# Side-chain replacements in a minibinder against a YCII-related protein

The target is a YCII-related domain-containing protein from the fungal group leotiomyceta, and the sequence used may be one domain of it.

Target sequence: MTRRNMATASPKKEWFCILPDKPNVLELRSKAKQGHYEGVGPLVAAGKLVAGGAMFESHPVEGEPALFKGSMIVYTGENVEEVRRIINNDTYAKSGVWDLEKAQIIPYVSAVREPMA

Starting minibinder, 65 residues: GKKMSILELERLMPILARAWRHAGDPAVREEAAELWPELVPLTASEDREELEDITRRIDAVGAKL

A model of the two together, with the target as the first chain:
């Protein structure tokens, strides 16, 4: 085996991440939202974030408060330590929106992934 | 004015993400890459004309997919 030749051919590993919010963080989440999405763009562009969104107690209804439960994000990474670093760098982690003690990082294979219309 | 709702944001961001990563036309990919950093600070804006303008521009990107 040569020094350089095998790493670039490996399929990306996906990680299904459940990132619950701490209690009573609605205002903090609103304040941290800009920093969170600023960090998301480069991850999407690099292929390091391949699915994601907010989770709720019930589906949001226009004109009513959204009852967030947290985030679900599918990252790519070689191992759980790489994925944990990405999570820890997110503005929602740094500002205390996410309850990192309850975070779940689960090896994942996507069977269906359809674009939205 | 009213800030962009979570429903508006969750509709718009996937359009840009898909265009940025997957549009066949490089011009569409570049347009999406430019609109993402424009959209993010506007999520704090209460200027509905500004929000409607960026919404139209994002929908136009989506129409090219």
């Amino acid at each position: 085996m040569t020094r350089r030749n095998m790493a670039t051919a490996s399929p990306k590993k996906e990680w299904f991440c459940i990132l619950p919010d701490k209690p009573n963080v609605l205002e903090l989440r609103s304040k941290a939202k800009q920093g969170h999405y600023e960090g998301v763009g480069p991850l999407v562009a690099a292929g390091k974030l391949v699915a994601g969104g907010a989770m709720f107690e019930s589906h949001p209804v226009e004109g009513e408060p959204a009852l967030f439960k947290g985030s679900m994000i599918v990252y790519t990474g070689e191992n759980v330590e790489e994925v944990r670093r990405i999570i820890n760098n997110d503005t929602y982690a740094k500002s205390g929106v996410w309850d990192l003690e309850k975070a779940q990082i689960i090896p994942y294979v996507s069977a269906v992934r359809e674009p939205m219309a | 004015g009213k800030k962009m709702s979570i429903l508006e944001l969750e509709r718009l961001m996937p359009i840009l993400a898909r265009a940025w990563r997957h549009a066949g036309d490089p011009a569409v990919r570049e347009e999406a890459a430019e609109l993402w950093p424009e959209l993010v600070p506007l999520t704090a804006s209460e200027d509905r004309e500004e929000l409607e303008d960026i919404t139209r521009r994002i929908d136009a990107v989506g129409a090219k997919l």

The target's site combines a helical face running from Lys33 and Gln34 through Tyr37 to Val44 and Ala45, strand residues Gly53, Ala54 and Phe56, and loops bearing Pro60 and Phe68. The binder meets it with two helices. All structures and outcomes here are computed rather than measured, so read every binding effect as a prediction. Each variant is compared with the parent sequence, the best binder up to that point.

1. The Glu10 to His variant is predicted to bind much more strongly than the parent sequence. On the binder's first helix, glutamate only grazes target Tyr37, Gly53 and Ala54. Histidine hydrogen-bonds to the tyrosine and rests against the two small residues, a surface that probably suits a flat ring better than a charged carboxylate. His10 is carried forward.

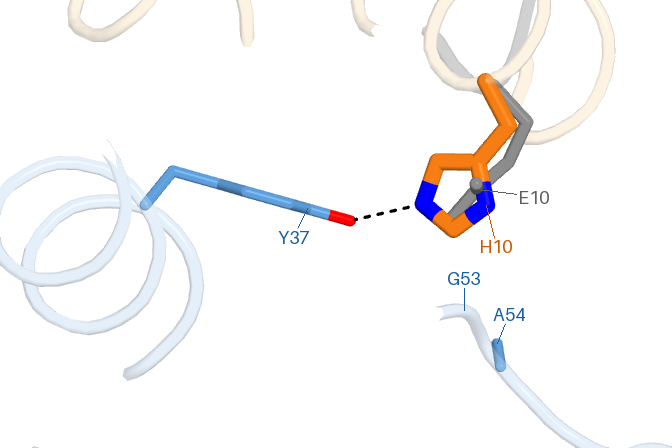
Glu10 to His, with the old side chain gray, the new one orange, and target Tyr37, Gly53 and Ala54 blue. Throughout, dashed lines are the polar contacts of just the one model drawn; the description keeps to bonds found in a majority of the models.

2. With Ile6 to Glu, the binder is expected to bind far less tightly. This first-helix isoleucine nestles among target Phe56, Pro60 and Phe68. Glutamate forms a salt bridge with target Lys33 but keeps only Phe68 of that group, and binder His10 loses contacts too. The charge pair apparently cannot repay the lost packing here, and Ile6 stays.

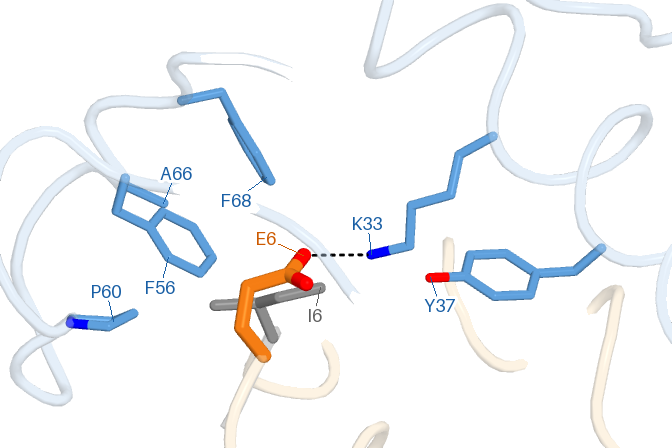
Ile6 to Glu beside target Lys33, Phe56, Pro60 and Phe68.

3. Arg21 to Asn with Val40 to Ile: a large predicted impairment. Arginine, late in the first helix, lies against target Val44 and Ala45 and hydrogen-bonds to the latter's backbone. Asparagine instead bonds to target Arg4 and the Val44 backbone, without the packing. Binder position 40, on the second helix, keeps its partners, so suspicion falls on position 21, although neither replacement is tested alone. Both are dropped.

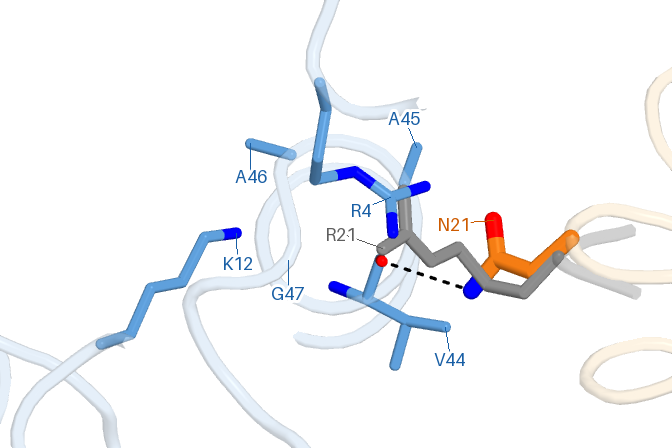
Arg21 to Asn beside target Arg4, Val44 and Ala45.

4. The variant with Leu7 to Glu and Leu9 to Ile is predicted to show much weaker binding. In the first helix, Leu7 lies along the target loop from Pro60 to Glu62, whereas glutamate hardly reaches Pro60 and may be repelled by Glu62. Either side chain at binder position 9 contacts target Tyr37, but binder His10 loses its hydrogen bond to that tyrosine. The parent sequence stands.

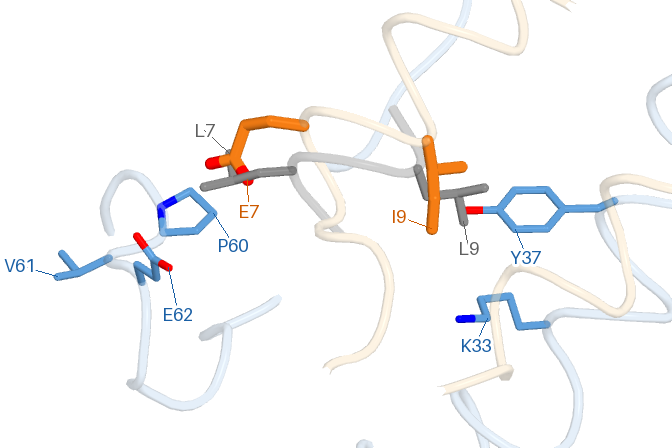
Leu7 to Glu and Leu9 to Ile near target Tyr37, Pro60, Val61 and Glu62.

5. With Met13 to Phe and Ala44 to Asp, the binder is expected to bind far more tightly. Phenylalanine takes over methionine's first-helix contact with target Tyr37. On the second helix, where alanine has no lasting partner, aspartate makes a salt bridge with target Lys33 and a hydrogen bond to target Gln34. These polar links plausibly help, though the pair shares the credit. Both replacements are kept.

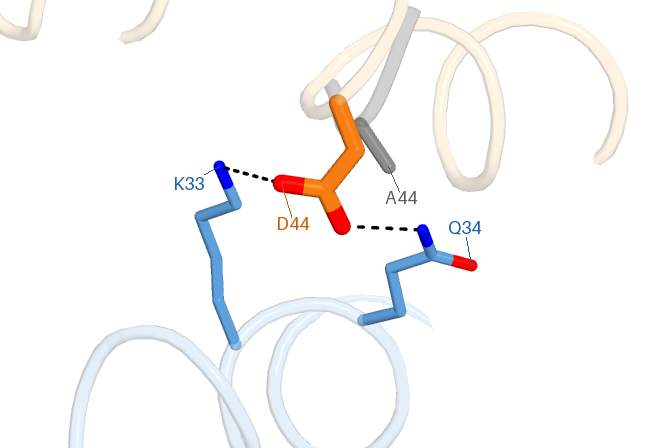
Ala44 to Asp beside target Lys33 and Gln34.

6. Ile6 to Glu, Trp20 to Met and Thr43 to Ile: a predicted improvement. Binder Glu6 gives up target Pro60 and pairs with Lys33, this time also touching Phe56, Ala66 and Phe68. Binder position 20 trades target Gly41 and Ala45 for Val44. On the second helix, threonine meets only target Lys33, while isoleucine spans Lys33, Gln34 and Tyr37. That broader packing may offset the loss of binder Asp44's salt bridge and His10's hydrogen bond. All three are carried forward, although variant 2 warns against crediting Glu6 itself.

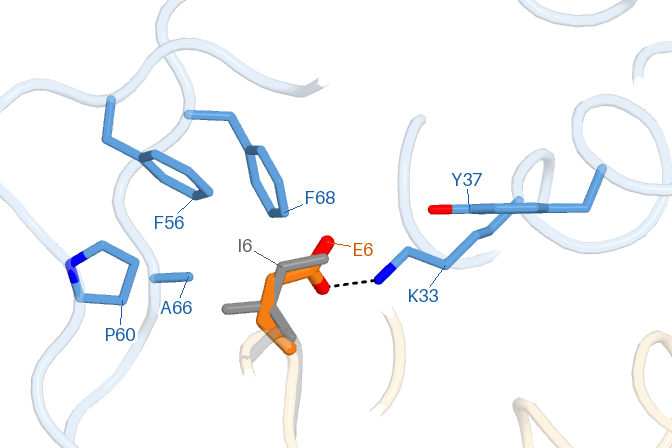
Ile6 to Glu among target Lys33, Phe56, Ala66 and Phe68.

7. The variant with Pro14 to Ala, Arg21 to Met and Ile43 to Glu is predicted to bind much more weakly. Alanine loosens proline's first-helix contact with target Met116. Methionine reaches target Val44 and Val50 but cannot donate arginine's hydrogen bond, and glutamate retains only Lys33 of isoleucine's target partners. Any of these losses could contribute, and no replacement is kept.

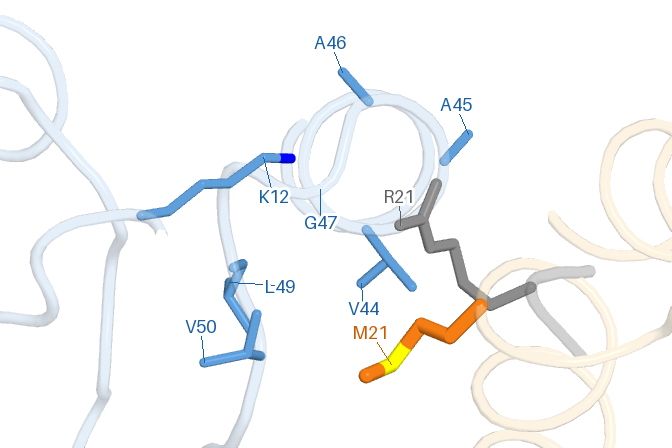
Arg21 to Met near target Val44, Ala45 and Val50.

8. With Leu7 to Glu, His10 to Leu and Asp44 to Tyr, much looser binding is expected. Binder position 7 lets go of target Pro60, and leucine lacks histidine's fit against target Gly53 and Ala54. Tyrosine hydrogen-bonds to the target backbone at Ser30, Lys31 and Gln34, yet this seemingly fails to compensate for the first helix's losses. The parent sequence is unchanged.

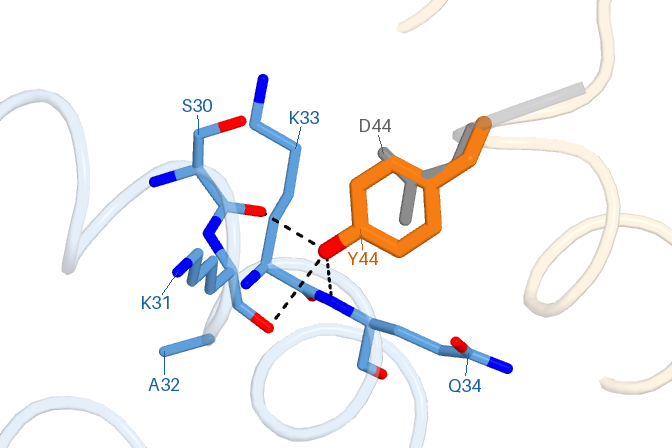
Asp44 to Tyr beside target Ser30, Lys31 and Gln34.

9. Pro41 to Leu with Ile43 to Lys: a large computed impairment. On the second helix, proline only skims target Gln34, and leucine finds no stable partner. Lysine abandons target Gln34 and Tyr37 while staying against Lys33, where like charges may repel. Binder Asp44 also loses its hydrogen bond to target Gln34. Neither replacement is retained.

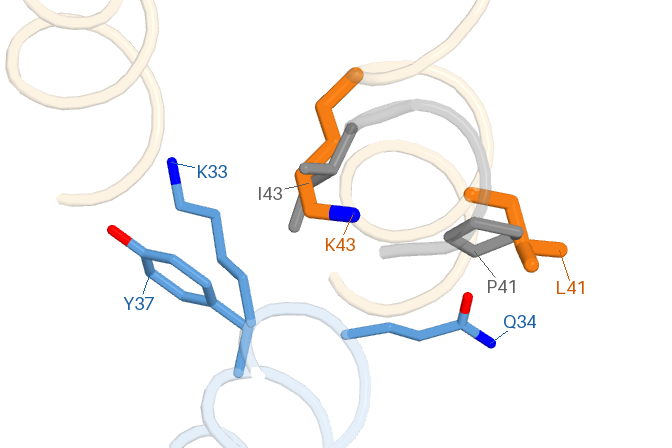
Ile43 to Lys and Pro41 to Leu near target Lys33, Gln34 and Tyr37.

10. The variant with Phe13 to Leu, Ala17 to Gly and Ile43 to Glu is predicted to show far weaker binding. Leucine still meets target Tyr37. Glycine, like alanine, only brushes target Val44, though its flexibility may destabilize the first helix. Glutamate again loses target Gln34 and Tyr37. Since either charge at binder position 43 accompanies a steep decline, lost nonpolar packing is a plausible common cause. All three are discarded.

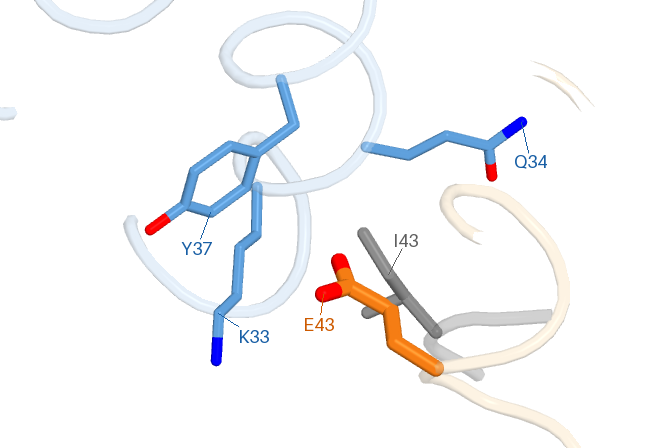
Ile43 to Glu beside target Lys33, Gln34 and Tyr37.

11. With Glu6 to Phe, Phe13 to Tyr and Met20 to Gln, the binder is expected to hold much less tightly. Phenylalanine contacts target Ala54, Phe56 and Phe68 but forfeits the Lys33 salt bridge. Tyrosine adds a hydrogen bond to the target Tyr37 backbone, and glutamine touches target Ala45 in place of Val44. Binder His10 comes away from target Gly53 and Ala54, perhaps crowded by the new ring at position 6. The parent sequence stays.

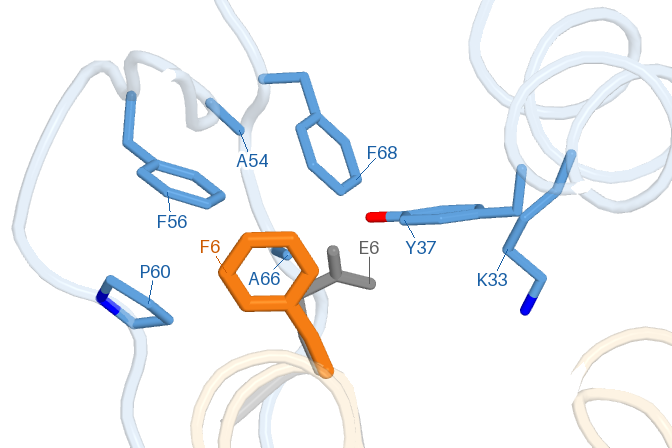
Glu6 to Phe among target Lys33, Ala54, Phe56 and Phe68.

12. Glu6 to Leu, Phe13 to Trp and Val40 to Leu: a severe predicted impairment. In the parent sequence, Glu6 pairs with target Lys33, while binder Phe13 and Val40 both lean on target Tyr37. Enlarging both might overcrowd that ring, but the variant cannot be placed reliably on the target, so contacts cannot explain the result. It is set aside.

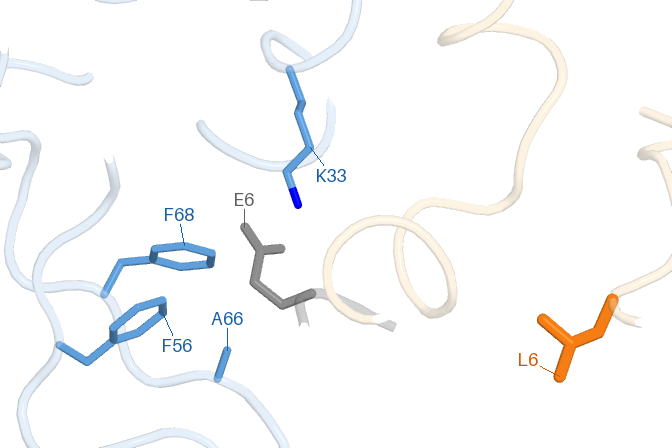
Glu6 to Leu, overlaid on the parent's pose, near target Lys33, Phe56, Ala66 and Phe68.

13. The Glu6 to Ala variant is predicted to bind more weakly. Alanine loses the salt bridge to target Lys33 and the contact with Phe56, and scarcely reaches Ala66 and Phe68. Binder His10 regains its hydrogen bond to target Tyr37 without rescuing the variant. Glutamate's length, charge or both therefore seem useful in this setting, and Glu6 remains.

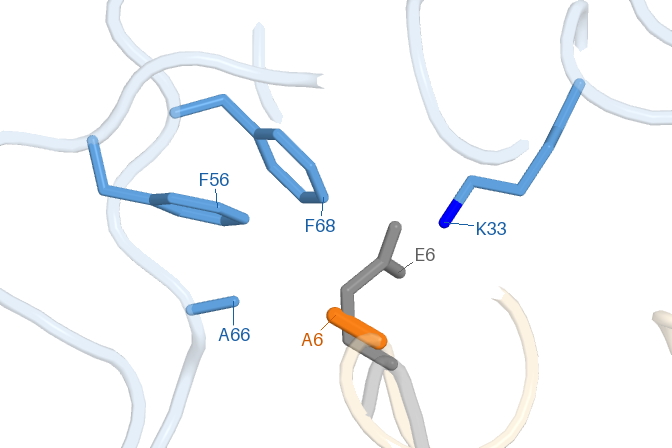
Glu6 to Ala near target Lys33, Phe56, Ala66 and Phe68.

14. With Gly1 to Ser, Phe13 to Ala and Ala17 to Ser, the binder is expected to bind about as tightly as before. Its first residue has no consistent partner either way. Alanine largely vacates target Tyr37, but binder Leu9 and Trp36 now press against that residue, and Ser17 meets target Val44. Such compensation may make a large residue at position 13 dispensable. The parent sequence is retained.

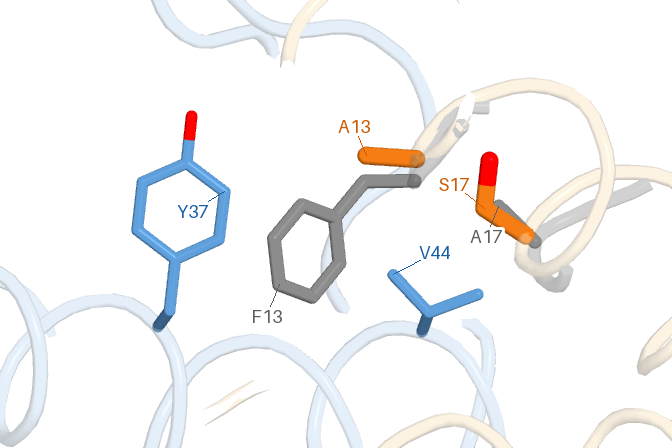
Phe13 to Ala and Ala17 to Ser beside target Tyr37 and Val44.

15. Trp36 to Ile: a predicted impairment. This second-helix tryptophan covers target Val40 and Gly41 and hydrogen-bonds to the Tyr37 backbone. Isoleucine has no side-chain donor and only grazes Gly41. Glycine leaves the target's helical backbone exposed, which likely suits a broad ring with an NH group. Trp36 stays.

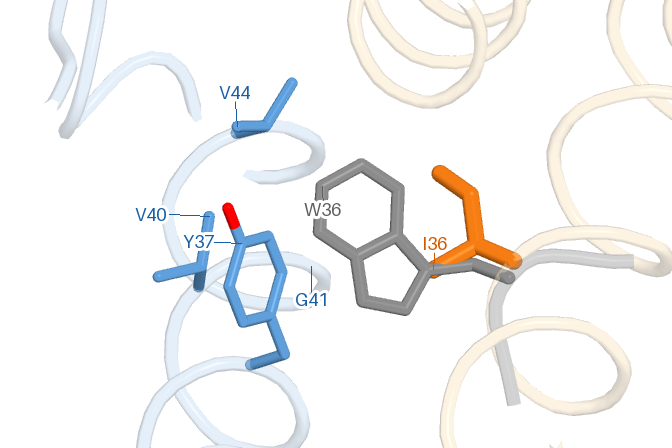
Trp36 to Ile near target Tyr37, Val40 and Gly41.

16. The variant with Arg21 to Leu and Ile43 to Trp is predicted to bind far more weakly. Leucine removes a positive charge near target Lys12 and contacts Val44 and Val50, but loses the bond to the Ala45 backbone. Tryptophan keeps target Lys33 and Tyr37 but not Gln34. Binder Glu6 and Leu7 also lose packing, suggesting that the binder sits differently. Neither replacement is adopted.

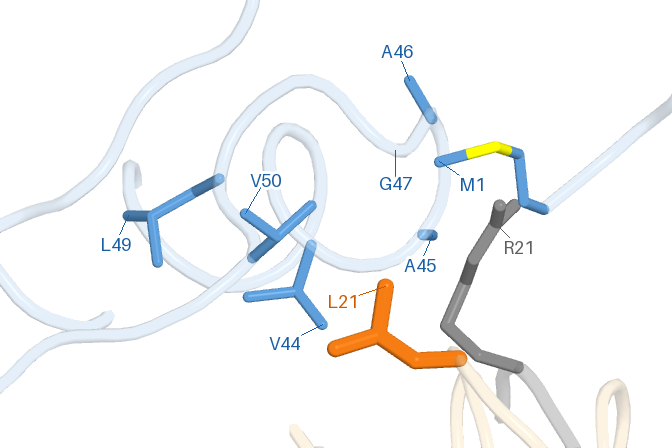
Arg21 to Leu near target Val44, Ala45 and Val50.

The best design overall is variant 6, which carries Glu6, His10, Phe13, Met20, Ile43 and Asp44. Its interface is modeled with confidence, and it is predicted to bind far better than the start.

Final sequence: GKKMSELELHRLFPILARAMRHAGDPAVREEAAELWPELVPLIDSEDREELEDITRRIDAVGAKL

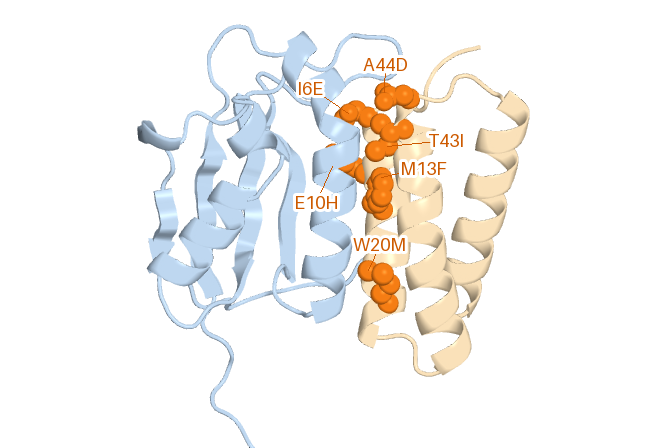
The final complex, with the target pale blue, the binder pale orange, and side chains that differ from the start as orange spheres.

On the binder's first helix, the predictions favor histidine at position 10 against target Gly53 and Ala54, the only gain traced to a single replacement. Position 6 appears to need enough length to reach the target's Phe56 and Phe68: isoleucine beats glutamate in one background, and glutamate beats alanine in another. Combined replacements give less direct support to leucine at 7, against target Pro60, and arginine at 21, which both packs and bonds to the target backbone.

On the second helix, the predictions favor tryptophan at 36 over target Gly41. More tentatively, they favor isoleucine at 43 across target Lys33, Gln34 and Tyr37, with aspartate at 44 as a polar partner for Gln34. Binder position 13 looks more forgiving when neighbors cover target Tyr37. The predictions disfavor shrinking Trp36, along with variants that put glutamate at 7, replace Arg21, or bring a charged or very bulky side chain to 43.